Engineer: The target is a bacterial glycosyltransferase: MTNFRHHANHLFDKVLPAVDNLTHPRAIAYATLGLVYYAKKNGSSAVMEQIKRNTERLYALFEPHIDKEWLWFEEKVSYANSRIPQAMIQAGLFLHNKKLIDRGTKILDWLIAHQFHHGIFSPVGNMGWLTLERKAQFDQQPLEANGMIDACLQAEEYARNGTYADYALKAFYWFTGDNDCAHPLYDFATGGCRDGLHRDGVNLNQGGESTLSWLTSLLSISFYLRNKNNELL

The starting binder is a nanobody: QVQLVESGGGLVQAGGSLRLSCAASGSISSISKMGWYRQAPGKQRELVATITAGGSTDYADSVKGRFTISRDNAKNTVYLQMNSLKPEDTAVYYCRHLGIRGFRLFLYWGQGTQVTVSS

Predicted structure:
């Protein structure tokens, strides 16, 4: 048991330098989230410096665009989009870096403005994405709901005014039928999550990514609600 | 086990009003969202209105300004006041209760109540 922890720590130290070789913004975002979780348990100046470098790269990515109506760094808002502002906000909270939090929040607000419609979550569809010219309504995927929930709950940790928690709950209700088709993606008979919301209904497949997106979303919301109740005592 | 019992449906002339009630029996989660859905013959079920435990409401565009959802937490009852009814509002109306308890999701549906709007 202790040998696996020792080997895992050794492997982590060996691969840490390779993080600088990541070139895709979503990969940088996911690596940043993982590094923050690691750093909260294991103080390390090397990990702290890597988090700072990663967040500087994410911050700079939006510098040419941040004051434009199209503030997104690429031509299409596609998949796993909320993980980028989540990484910026979450790392900003950990580093006590207000500038990073503010930019991450501005990006999240922009994504929210494009993905919420009359009180329901309507994520960008994968049959054309979001571009300057149009937004695809379908197919909508569970991973986007999970990402929006997690990003909003991180923004709520900073704002503490209920605004982002409300968006997180609306994105959570997407799984249960408060969506464009009034169809639940969570399958109450199996406990799994259907793979997507299509114009004609739900994709009945229940893949691992979709079910994990559901389960982690349920955990995130449940922990938030538990902590909110404890704060009211 | 929660049971949902809808009432208040019926036949009404266009321009009229109905008030639907949905009474919940059994243990209700304090963290809950209740709502009304409807399904016309040959059509997909659609969301009509929702209300959270905290009182936040949302409506479908087709009913906004005409329908009002409310809840009485002491009675575990949700209401749908339907005004200025149109023939296209004709459907079976279902009450839905969604709650989270102990990291589990609980979803309950009523059996439905018929609303028929004649021209």
């Amino acid at each position: 048991m202790t040998n696996f922890r020792h080997h895992a720590n050794h492997l982590f130290d060996k691969v840490l330098p390779a993080v600088d070789n990541l070139t895709h913004p979503r990969a940088i975002a996911y690596a940043t989230l993982g590094l923050v979780y690691y750093a909260k348990k294991n103080g390390s100046s090397a990990v702290m410096e890597q988090i700072k470098r990663n967040t500087e790269r994410l911050y700079a990515l939006f510098e040419p665009h941040i004051d434009k109506e199209w503030l997104w760094f690429e031509e299409k808002v596609s998949y796993a989009n909320s993980r980028i502002p989540q990484a910026m906000i979450q790392a900003g909270l950990f580093l006590h870096n207000k500038k990073l939090i503010d930019r991450g929040t501005k990006i999240l607000d922009w994504l929210i403005a494009h993905q919420f419609h009359h009180g329901i979550f309507s994520p960008v569809g994968n049959m054309g994405w979001l571009t300057l010219e149009r937004k695809a309504q379908f197919d909508q995927q569970p991973l986007e709901a999970n990402g929006m929930i997690d990003a909003c709950l991180q923004a709520e940790e900073y704002a503490r005014n209920g605004t982002y928690a409300d968006y997180a709950l609306k994105a959570f209700y997407w799984f249960t039928g408060d969506n464009d088709c009034a169809h639940p993606l969570y399958d109450f008979a199996t406990g799994g999550c259907r793979d997507g919301l299509h114009r004609d209904g739900v994709n009945l497949n229940q893949g691992g990514e979709s079910t994990l997106s559901w389960l982690t979303s349920l955990l995130s919301i449940s922990f938030y609600l538990r902590n909110k109740n404890n704060e009211l005592l | 086990q929660v049971q949902l019992v809808e009432s208040g449906g019926g036949l009404v002339q266009a321009g009229g009003s109905l008030r639907l009630s949905c009474a919940a029996s059994g243990s209700i989660s304090s963290i809950s969202k209740m709502g009304w859905y409807r399904q016309a013959p040959g059509k997909q079920r659609e969301l009509v209105a929702t209300i959270t435990a905290g009182g936040s409401t949302d409506y479908a565009d087709s009913v906004k300004g005409r329908f009002t959802i409310s809840r009485d937490n002491a009675k575990n009852t949700v209401y749908l006041q339907m005004n200025s009814l149109k023939p296209e509002d004709t459907a079976v109306y279902y009450c839905r209760h969604l709650g989270i308890r102990g990291f589990r999701l609980f979803l309950y549906w009523g059996q439905g109540t018929q609303v028929t709007v004649s021209s």

Where do they meet?

Analyst: Mostly on target helices bearing F172, Y173, T176 and L219 through R226, plus nearby loops. The binder's CDR3 supplies hydrophobic L98, I100, F103, L105 and L107, while its K33 and R96 form salt bridges with target D178. Numbering is sequential along each chain, with no antibody scheme. All structures and effects here are computed, and none is confirmed by experiment.

Engineer: Is F103L good or bad for binding?

Analyst: Neither, by prediction, so the parent stays. Binder F103 lies against target L219, S222, F223 and R226, whereas leucine reaches only L218. The contacts don't explain why that loss is tolerated.

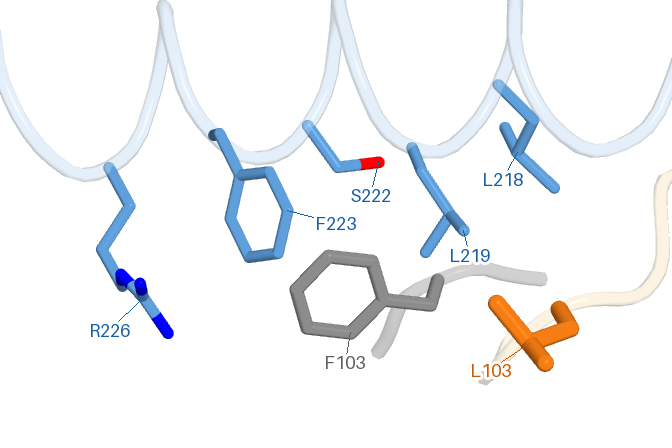
F103L, with the old side chain gray, the new one orange, and target L218, L219, S222, F223 and R226 blue. Each close-up shows one of several predicted models, with close polar atoms joined by dashes; the text follows the consensus of the predictions, so the two can differ.

Engineer: Does S30G reduce affinity?

Analyst: No, predicted affinity increases, and this variant becomes the parent. Neither residue at this CDR1 position keeps a target contact, though binder L47 gains packing against target I120. Glycine may let the loop adopt a more suitable backbone shape.

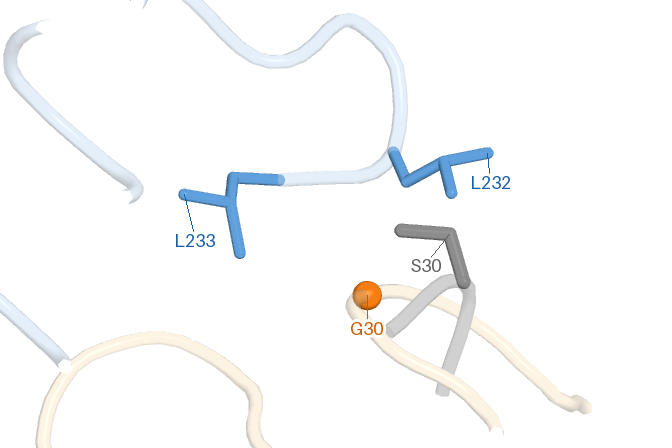
S30G, with target L232 and L233.

Engineer: What's the effect of F103P?

Analyst: Negative, in the prediction. Phenylalanine covers the target helix around S222, but with proline the binder cannot be placed reliably. Proline's constrained backbone may distort CDR3.

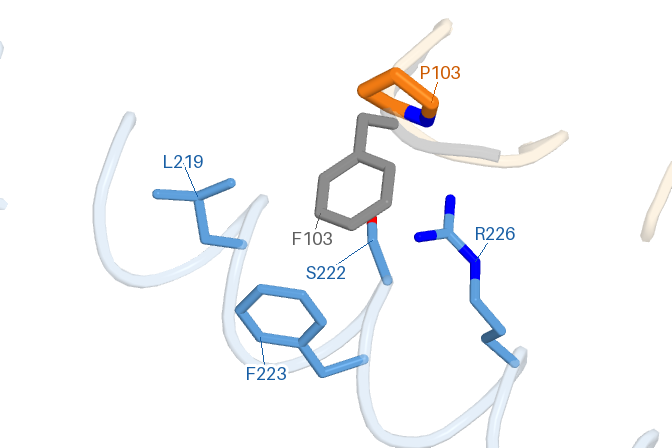
F103P, with target L219, S222, F223 and R226.

Engineer: What does Y59M+F103L do to affinity?

Analyst: Nothing meaningful; modelled affinity holds steady, and neither mutation is kept. In CDR2, Y59 grazes target H118, while methionine has no lasting contact. Leucine at 103 retains only target L219, so this parent also seems to tolerate losing the ring.

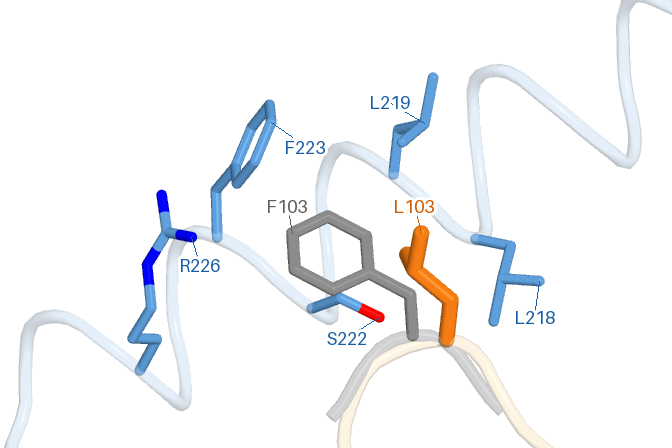
F103L, with target L218, L219, S222, F223 and R226.

Engineer: Good or bad for binding: I31F?

Analyst: Good, by a large predicted margin, and it joins S30G in the parent. Both side chains rest on target L225, but the broader ring may fit that hydrophobic surface better. Elsewhere, binder Y37 gains packing against target D178, while binder L47 leaves target I120 and binder G102 loses its backbone hydrogen bond to target S222. That suggests the whole binder settles differently.

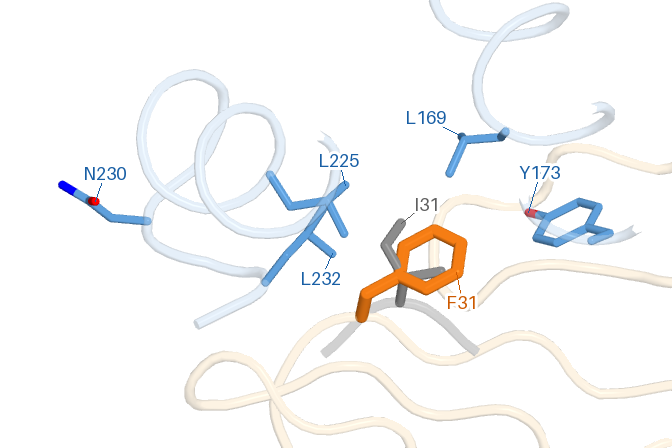
I31F, with target L169, Y173, L225, N230 and L232.

Engineer: Does F103W reduce affinity?

Analyst: Yes, predicted affinity falls sharply. Tryptophan touches the same target residues as phenylalanine, but framework contacts rearrange: binder D58 loses its salt bridge to target K170, and binder Y37 shifts its packing from target D178 to A182. The bulkier ring may push the binder out of position.

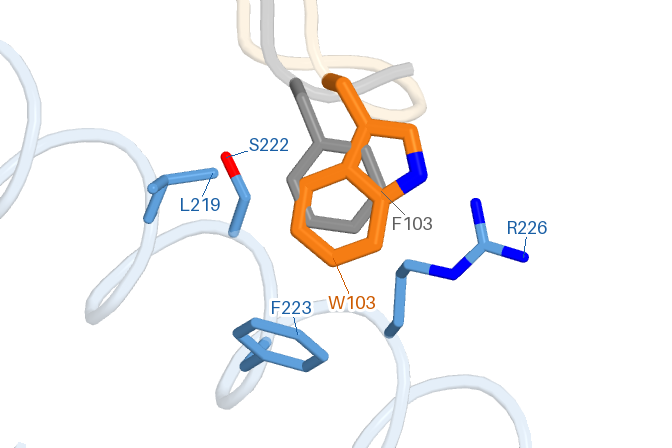
F103W, with target L219, S222, F223 and R226.

Engineer: What's the effect of the reversion G30S?

Analyst: Negative, and strongly so as modelled. Neither residue holds a target contact, yet binder Y37 stops packing against target D178 and binder G102 regains its bond to target S222. Glycine's flexibility may be needed for the arrangement that comes with F31.

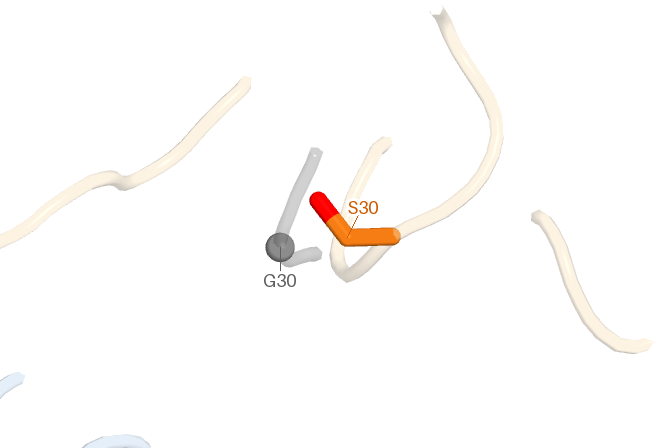
G30S, with the old binder laid onto the new pose and no target residue close enough to draw.

Engineer: What does F103L do to affinity on this parent?

Analyst: It lowers predicted affinity greatly. Leucine keeps only target L219 from the ring's patch, and binder Y37 again loses its packing against target D178. The same mutation is neutral in the starting design, so the ring seems to matter more once F31 is present.

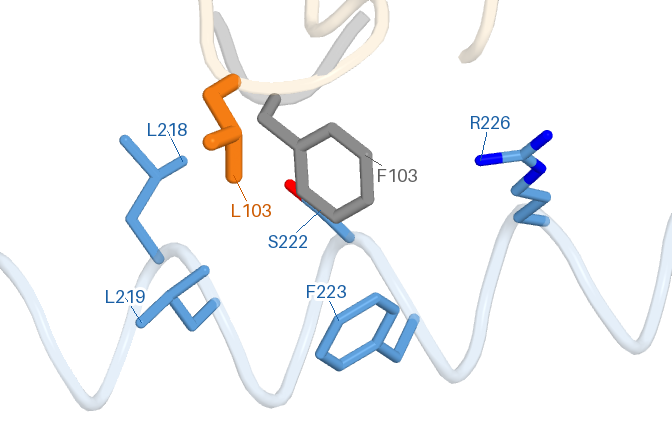
F103L, with target L218, L219, S222, F223 and R226.

Engineer: Is L98W good or bad for binding?

Analyst: Bad, with a large predicted loss. Binder L98 nestles against target Y173 and T176, and the tryptophan variant has no trustworthy pose. There is probably too little room for its double ring.

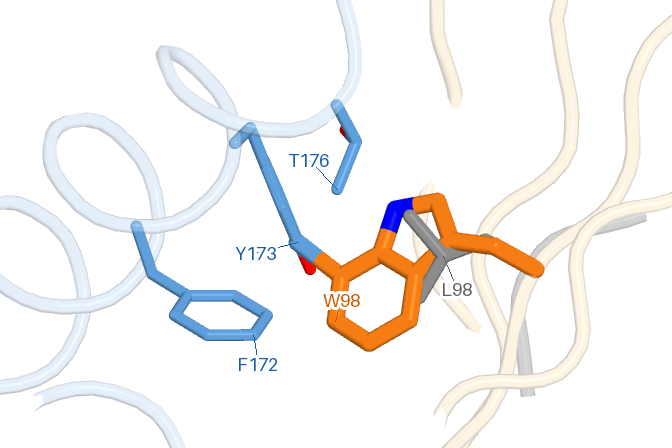
L98W, with target F172, Y173 and T176.

Engineer: Does G30S+F31Y reduce affinity?

Analyst: Yes, computed affinity drops steeply. Tyrosine keeps the contact with target L225 and adds a hydrogen bond to target Y173, while serine brushes target N229. Binder Y37's packing against target D178 disappears. G30S alone is already very costly, so tyrosine can't be assigned the blame.

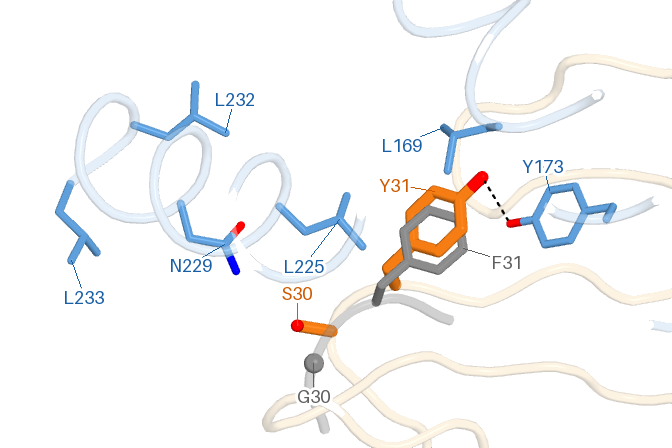
G30S+F31Y, with target residues including Y173, L225 and N229.

Engineer: How does F103Y+L107I affect binding?

Analyst: Positively, by prediction, and both mutations enter the parent. Tyrosine gives up target F223 but still lies against L219, S222 and R226, and adds a hydrogen bond to R226. Where binder L107 only skims target T176, isoleucine packs against T176 and Y186. Either the polar bond or the closer packing could help; no variant separates them.

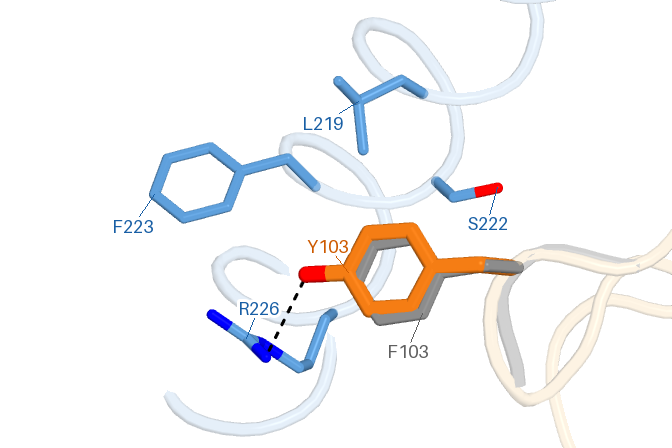
F103Y, with target L219, S222, F223 and R226.

Engineer: What does S32N+R101A do to affinity?

Analyst: It lowers modelled affinity substantially. Neither position has a stable target contact before or after. However, binder Q44 loses target D180 and C181, and binder Y37 its packing against target D178, despite new packing elsewhere. The mutations may alter loop shape, but their separate roles are unknown.

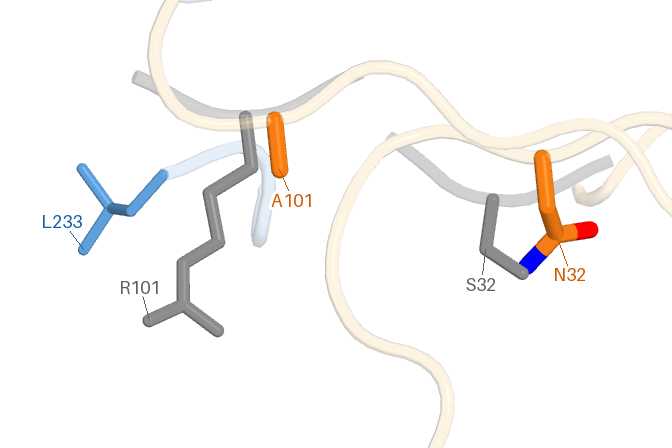
S32N+R101A, with target L233.

Engineer: Good or bad for binding: I107F?

Analyst: Bad, according to the prediction, so isoleucine stays. Phenylalanine keeps target T176 but trades Y186 for F188, while binder F31 picks up target L169. A compact, branched side chain may suit this spot better than a ring.

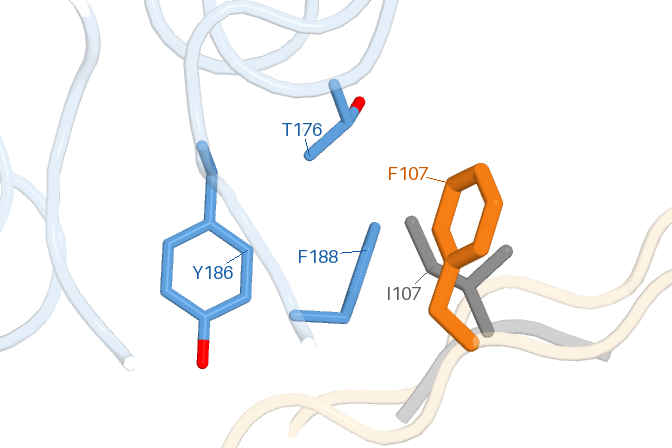
I107F, with target T176, Y186 and F188.

Engineer: Does S29A reduce affinity?

Analyst: Yes, expected affinity decreases sharply. Neither residue engages the target steadily, yet binder Q44 loses target D180 and C181, and binder Y37 no longer packs against target D178. The serine hydroxyl may support CDR1's shape, though the contacts don't establish that.

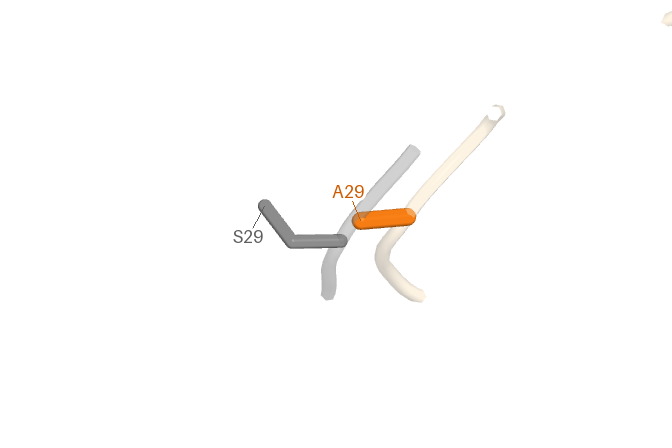
S29A, with no target residue close enough to draw.

Engineer: Which design comes out best overall?

Analyst: S30G+I31F+F103Y+L107I, which has a confidently modelled interface and is predicted to bind far better than the start: QVQLVESGGGLVQAGGSLRLSCAASGSISGFSKMGWYRQAPGKQRELVATITAGGSTDYADSVKGRFTISRDNAKNTVYLQMNSLKPEDTAVYYCRHLGIRGYRLFIYWGQGTQVTVSS

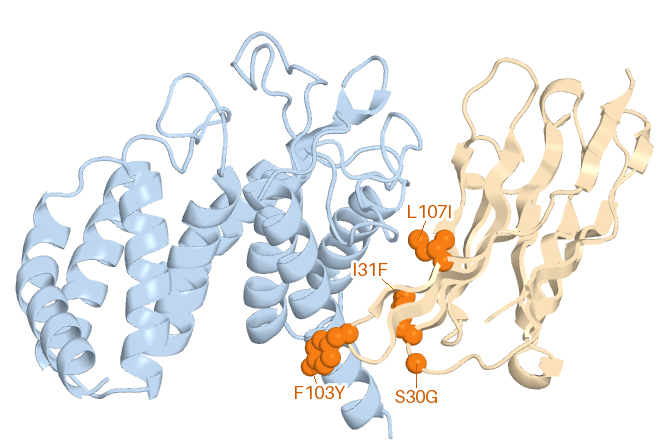
The final complex, with the target pale blue, the binder pale orange, and side chains that differ from the start as orange spheres.

Engineer: So what does this target want from a binder?

Analyst: The predictions favor hydrophobic packing beside a polar anchor. The anchor is target D178, held by binder K33, R96 and Y37, although no variant changes those residues. For packing, they favor binder F31 on target L225, leucine at 98 against target Y173 and T176, and binder I100 and L105 around target F172. They also favor tyrosine at 103, bonding to target R226, together with isoleucine at 107 against target T176 and Y186.

In CDR1, they favor glycine at 30 and serine at 29, even without steady target contacts. They disfavor tryptophan at 98 or 103, proline at 103, phenylalanine at 107, the pair S32N+R101A and, once F31 is in place, leucine at 103.